The binder covered a mostly helical surface on a Fido domain-containing protein from Lactobacillales. Nonpolar side chains lay among polar ones along these helices, and loops near both ends of the target chain bordered the site. No assay was performed: all structures and all effects on binding were computed by a model.

The target sequence was: MNFLTENNLITINAYLIQRYSPGEDVGVKVPEALDMTVNSVHTSLFGEEMYPTLFDKSAVLFINLIKKHCFYNANKRTAYHALATFLQMNNYEILLETDDAVEFCVMVATWDDEFDILKKKVRNTIKDNSKALDV

The starting design, a 74-residue minibinder, was: MTRAAREFLAVLREAGLSSPEILNNAHLLFVLHELHGEMTEEEFAAYLRAAGLSEEQVEAAIRYVRELKRRRSQ

The predicted pose of the binder on its target:
């Protein structure tokens, strides 16, 4: 499985701002949150991975990128493009239309109930809207 | 990893790129180039240089992407 690094996420954020909103400040607002976000996909408890599948890892990455506000700007857009990039690096393509992708980001950003419910909902949404690429 | 991504990274390895970190960054940039059809060749080259590719490696990357585009347009 191929993973995104902190440098990869910084690159995605800078690219999206430069391309689509060049007046906005580029950069990491909360470095500790970015570090924790990258590492959280590998979390183990009692010797077991908490996020064992690609879709489990994709869900926790996406949720944390939206909620932790690691960057000064473009946090939701960075989260969605990081999700798409992570999936494609691992032979999957997410097939959401732009309006659906925006609604997906907003649903996560405004979620105020149990994390486990959100995580399962996000994982299932990603899995159900992704297709395997040719290897 | 897709076939195109494997071929892209193989071209870079043949051009002398051995750093796992720089190869990971190059893989990311290839995927961004694939996802963002509006990224120009000059922009892609600039991102690759910033990621640590040598001029020889950037030239190999651009040659591969041009060839990939040519094959896909047939």

The binder's second helix lay across target residues N8, T11, I12, T85, Q88 and M89. The following loop and third helix reached target Y15, Q18, R19 and Y20, while the binder's N-terminus met target N91. Each trial made one swap in the baseline, the best design up to that point.

## Trial 1: E7R

E7, in the binder's first helix, had no lasting contact with the target. Replacing it with arginine was predicted to improve binding, and E7R entered the baseline. R7 made no lasting contact either, but binder R3 gained a hydrogen bond to the backbone of target D134. The benefit may have been indirect, perhaps through the change in charge.

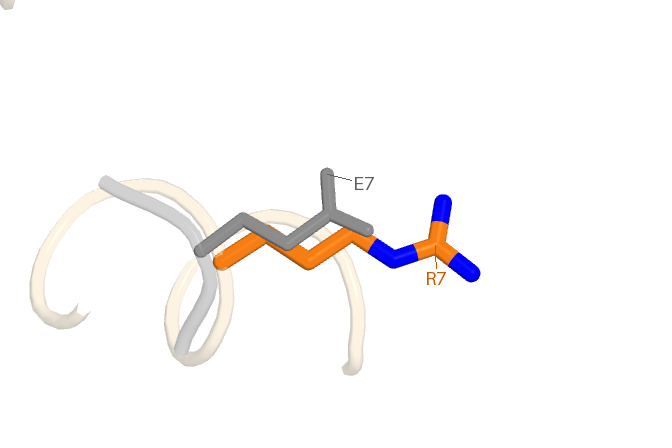
The E7R swap, with the old side chain gray and the new one orange; target residues, blue in the close-ups, are too distant to be drawn here. These views use one predicted model apiece and draw its polar contacts as dashes; a bond that most other predictions lack is treated as absent in the text.

## Trial 2: E38D

E38, in the loop after the binder's second helix, hydrogen-bonded to target Y15 and Y20 and rested against R19. Shortening it to aspartate was predicted to impair binding severely. D38 formed a salt bridge and a backbone hydrogen bond with target R19, but the tyrosine bonds disappeared, as did binder R3's contacts with target D134. Either loss may have mattered on this baseline.

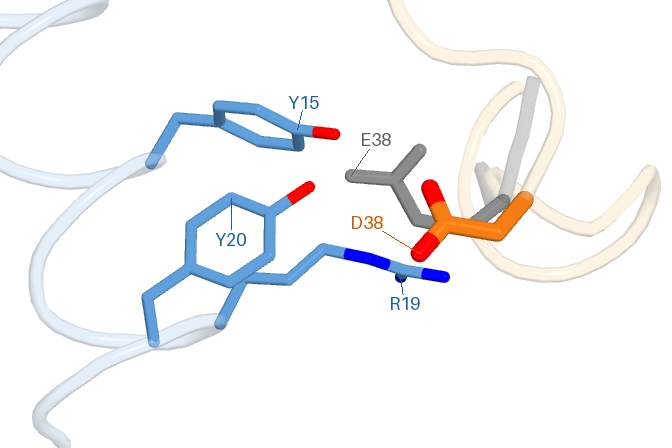
E38D shown with target Y15, R19 and Y20.

## Trial 3: E38Y

The same glutamate, with its bonds to target Y15 and Y20, was next exchanged for tyrosine. A large impairment of binding was predicted. The model could not place this binder reliably, so its contacts were unknown. A bulky, uncharged ring may have been a poor substitute for an acid beside target R19.

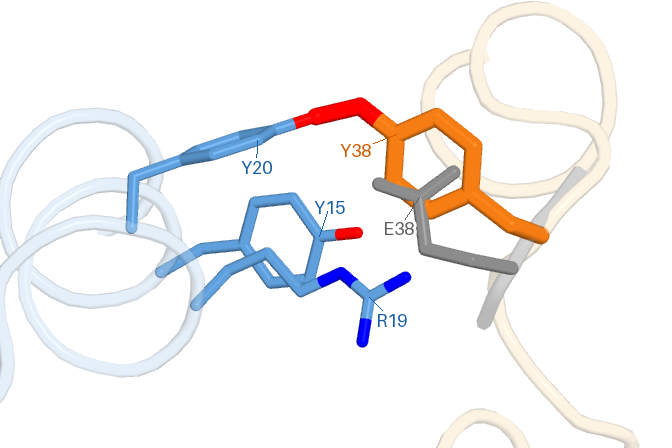
E38Y shown with target Y15, R19 and Y20.

## Trial 4: N24Q

In the baseline, N24 of the binder's second helix only grazed target F3, T5, N8 and M89. Glutamine here was predicted to improve binding greatly, and it was carried forward with E7R. Q24 hydrogen-bonded to target N8 and the backbone of F3, suggesting that one extra methylene brought the amide within reach of both. Elsewhere, binder L32 shifted from target I12 to Y15, and binder R3 lost its bond to the backbone of target D134.

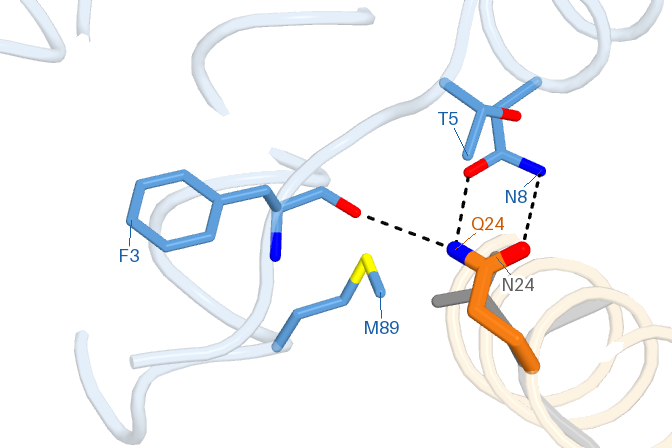
N24Q beside target F3, T5, N8 and M89.

## Trial 5: E43K

E43, in the binder's third helix, formed a salt bridge with target R19. Reversing its charge with lysine was predicted to impair binding heavily. No dependable model of the complex emerged. This baseline may have relied on the salt bridge, though no contacts were available to support that reading.

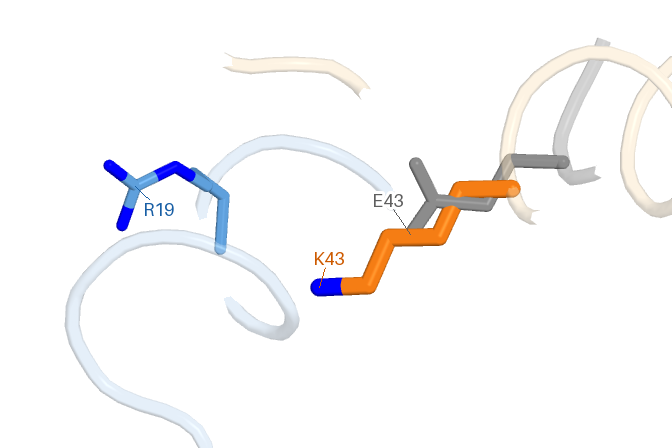
E43K beside target R19.

## Trial 6: N25F

Binder N25, in the second helix, hydrogen-bonded to target N8. With phenylalanine in its place, binding was predicted to be greatly impaired. F25 leaned against target T11, and binder L32 regained contact with target I12. The ring could not replace the amide's hydrogen bond, and the added nonpolar contact apparently did not compensate.

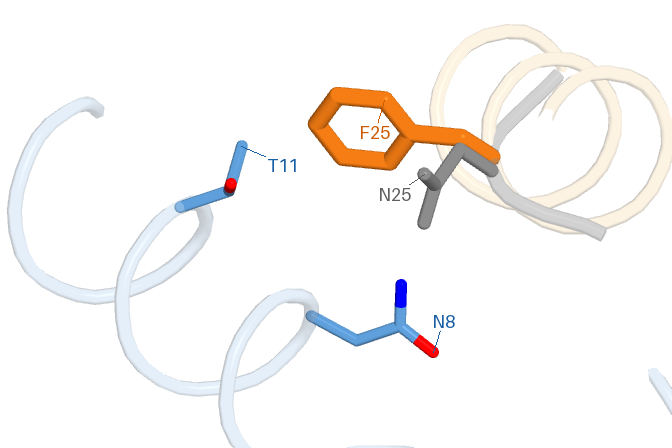
N25F with target N8 and T11.

## Trial 7: M1L

The binder's first residue, M1, brushed target N2, M89, N90, N91 and D134. The swap to leucine was predicted to impair binding sharply, and left the binder's position on the target uncertain. Methionine's faint contacts did not explain so large an effect.

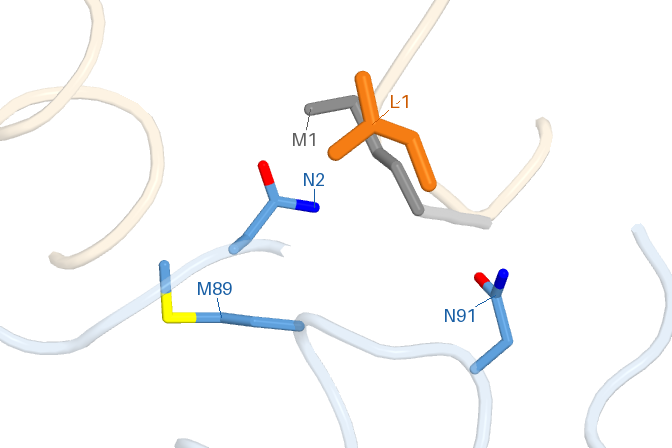
M1L with target N2, M89 and N91.

## Trial 8: E38R

On the current baseline, binder E38 simply lay against target R19. Arginine at this position was predicted to impair binding by a wide margin. R38 still touched target R19, bringing like charges together, and repulsion was a likely cause. Binder H27 also lost contact with target N2, while binder L32 moved from target Y15 to I12.

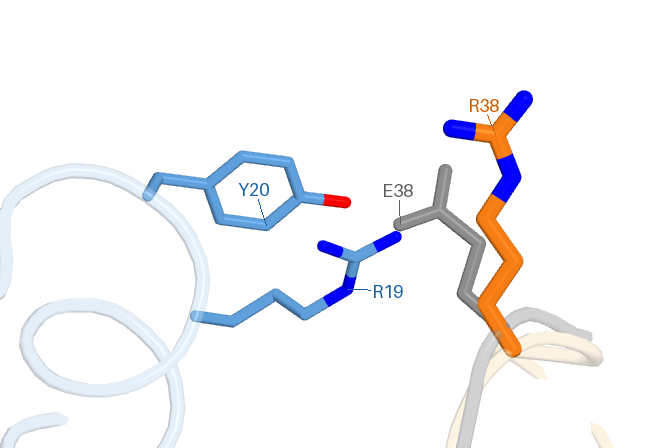
E38R near target R19 and Y20.

## Trial 9: T2S

T2, in the binder's N-terminal loop, nestled against target N91 and L133. Changing it to serine was predicted to impair binding substantially. S2 only skimmed target N91 and D134. Serine keeps threonine's hydroxyl but lacks its methyl group, which probably supplied the nonpolar contact with target L133.

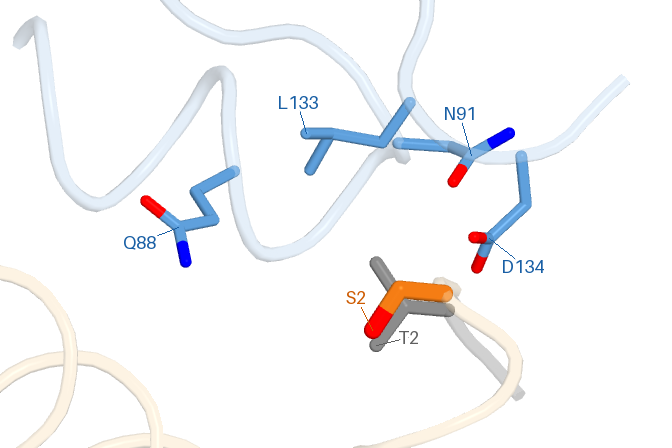
T2S near target Q88, N91, L133 and D134.

## Trial 10: Y47T

Y47, in the binder's third helix, lay against target Y15 and hydrogen-bonded to Q18. For threonine, the model predicted severely impaired binding. T47 made no lasting contact with the target, although binder L32 again touched target I12. The short side chain presumably could not span the gap that the tyrosine ring had filled.

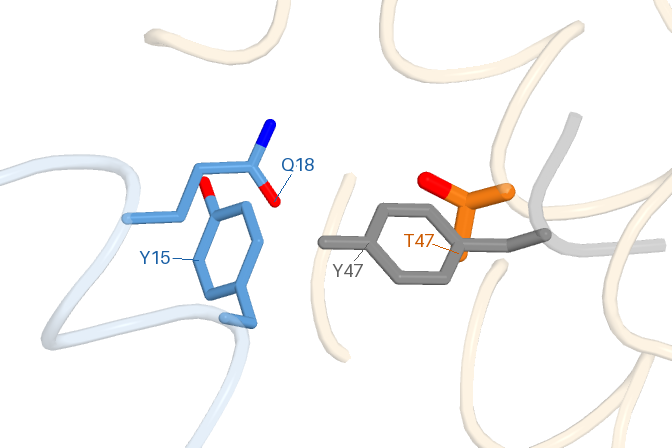
Y47T shown with target Y15 and Q18.

## Trial 11: L28F

L28, midway along the binder's second helix, sat against target N8, T11 and I12. Phenylalanine was predicted to improve binding, and L28F joined E7R+N24Q in the baseline. F28 kept those neighbors and also reached target L4, T85 and M89, apparently filling a largely nonpolar pocket more completely. The gain came despite the loss of binder L32's contact with target Y15, and of the hydrogen bonds from binder H36 and Y47 to target H81 and Q18, respectively.

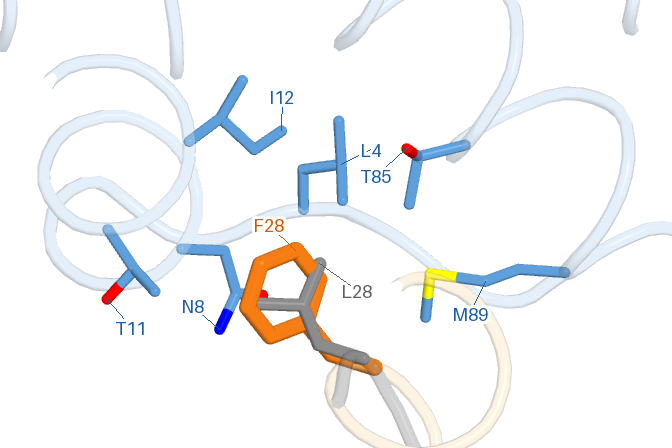
L28F among target L4, N8, T11, I12, T85 and M89.

## Trial 12: R3Y

R3, in the binder's first helix, lay against target D134, held it through a salt bridge and a backbone hydrogen bond, and also bonded to the backbone of V135. Tyrosine was predicted to leave binding essentially unchanged, so the baseline kept arginine. Y3 retained only a hydrogen bond between its own backbone and that of target D134. The arginine's side-chain contacts therefore seemed to add little.

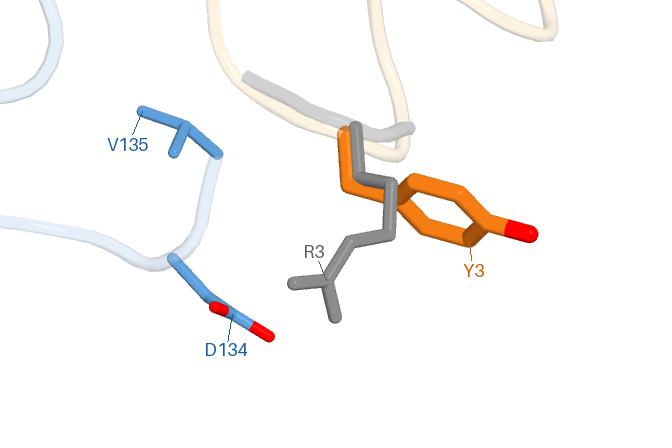
R3Y beside target D134 and V135.

## Trial 13: F28Y

Binder F28 occupied the pocket lined by target L4, N8, T11, I12, T85 and M89. Adding a hydroxyl to make tyrosine was predicted to impair binding greatly. Y28 kept all these neighbors and even hydrogen-bonded to the backbone of target N8. Crowding, or the cost of burying a polar group, may have outweighed the new bond.

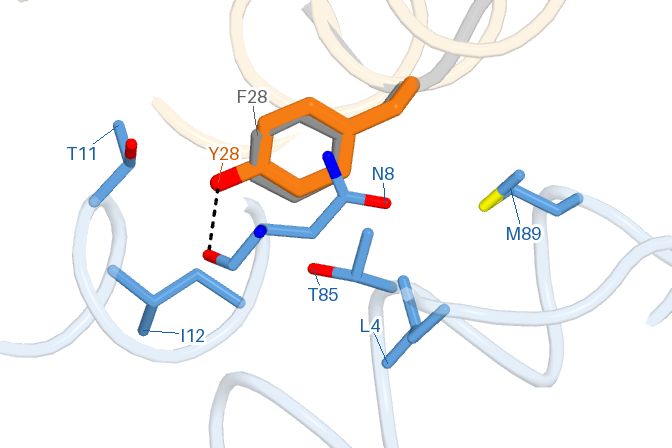
F28Y among target L4, N8, T11, I12, T85 and M89.

## Trial 14: H27Q

H27, in the binder's second helix, rested against target N2 and M89. With glutamine there, no appreciable change in binding was predicted, and histidine stayed. Q27 kept both contacts and added a hydrogen bond to the backbone of target M89, while binder T2 gained contact with target D134. Either polar side chain seemed able to cover this spot.

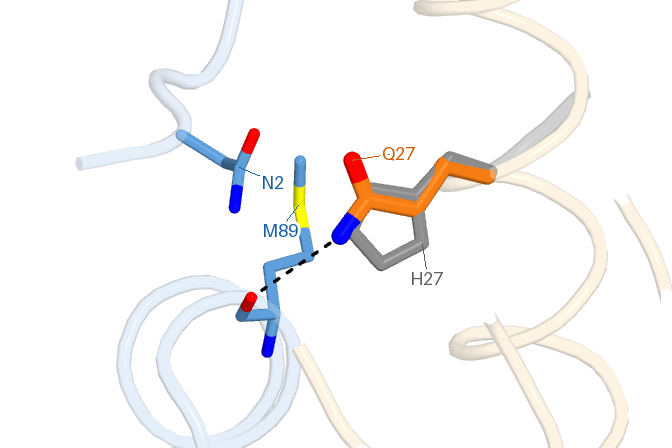
H27Q beside target N2 and M89.

## Trial 15: E43K

Binder E43, still salt-bridged to target R19, was again changed to lysine, now in the presence of F28. This time binding was predicted to stay about the same, and the baseline kept glutamate. K43 hydrogen-bonded to target Q18 instead. Since only L28F distinguished this baseline from that of trial 5, the better-filled pocket may have made the salt bridge dispensable.

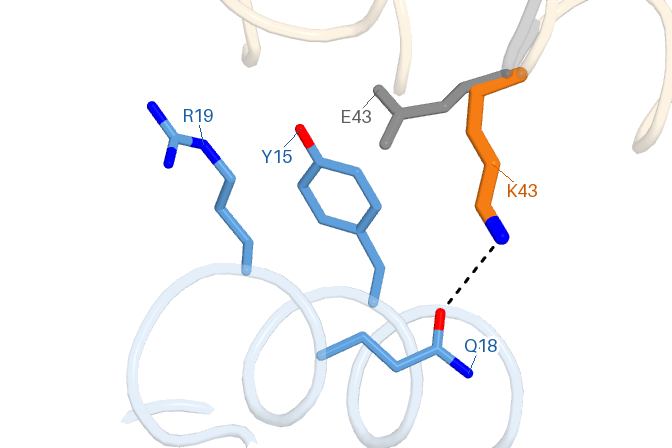
E43K near target Y15, Q18 and R19.

## Trial 16: F28S

The binder's F28, whose ring reached across the pocket from target L4 to T85, was cut back to serine. Binding was predicted to be heavily impaired. S28 hydrogen-bonded to target N8 and touched M89, but lost L4, T11, I12 and T85. Binder N25 and H36 gained hydrogen bonds to target T5 and H81, respectively, and binder L32 touched target I12. These additions apparently could not offset a largely emptied pocket.

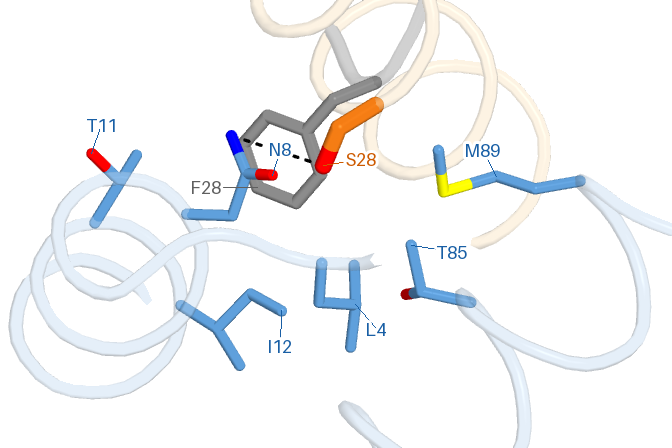
F28S among target L4, N8, T11, I12, T85 and M89.

## Trial 17: F28N

Asparagine was then tried in place of binder F28, against target L4, I12, M89 and their neighbors. The model predicted a large impairment of binding and found no trustworthy arrangement of the complex. A small polar amide was probably ill suited to this pocket, in keeping with the serine and tyrosine results.

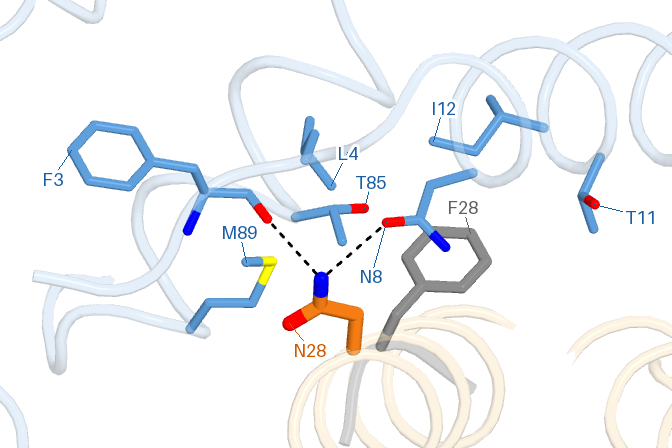
F28N with target F3, L4, N8, T11, I12, T85 and M89.

## Trial 18: E38D

Binder E38 now hydrogen-bonded to target Y15 and Y20, and met R19 through side-chain contact and a backbone hydrogen bond. Aspartate, retested on this baseline, was predicted to have little effect on binding and was not adopted. D38 lay against target R19, formed a salt bridge with it and, unlike in trial 2, kept the bond to Y15. The shorter acid thus seemed tolerable once N24Q+L28F were present, although neither swap could be credited alone.

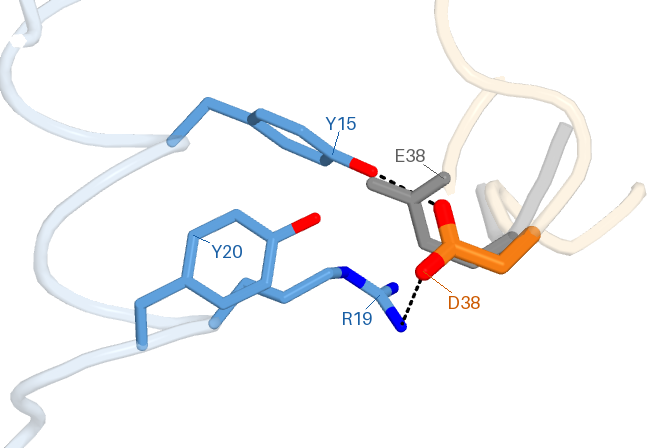
E38D shown with target Y15, R19 and Y20.

## The final design and the target's preferences

The best design carried E7R+N24Q+L28F. It was predicted to bind far better than the starting design, and its interface was modelled with confidence.

Its sequence was: MTRAARRFLAVLREAGLSSPEILQNAHFLFVLHELHGEMTEEEFAAYLRAAGLSEEQVEAAIRYVRELKRRRSQ

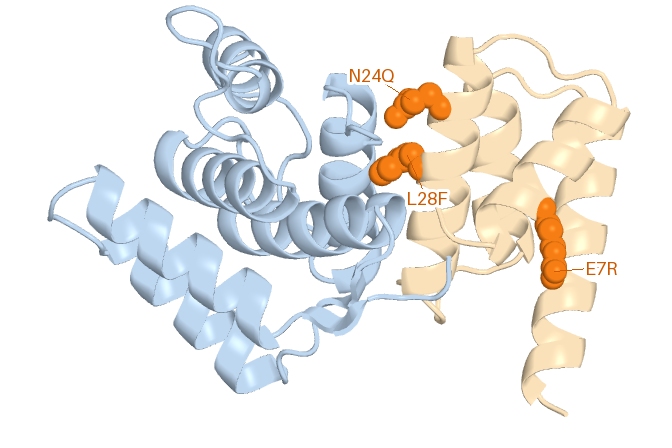
The whole final complex, with the target pale blue, the binder pale orange and the side chains that differ from the start as orange spheres.

The predictions favored an interface centered on the binder's second helix. Position 28 called for a large nonpolar side chain in the pocket around target L4, I12 and M89: phenylalanine surpassed leucine, whereas tyrosine, serine and asparagine fared badly. Beside it, the amides of binder Q24 and N25 suited target N8, with Q24 also reaching the backbone of target F3. Binder V31 and L35 covered target T85 and Q88 but were never varied.

Near target Y15, R19 and Y20, the predictions favored an acid at binder position 38, most dependably glutamate, and a tyrosine rather than a short residue at 47. Glutamate was the safer choice at 43, although lysine was tolerated alongside F28. At the binder's N-terminus, M1 and T2 were best retained and arginine was preferred at 7, while positions 3 and 27 each accepted the alternative tried. The changes to avoid were polar groups at 28, arginine or tyrosine at 38, phenylalanine at 25, and shortening the side chain at 2 or 47.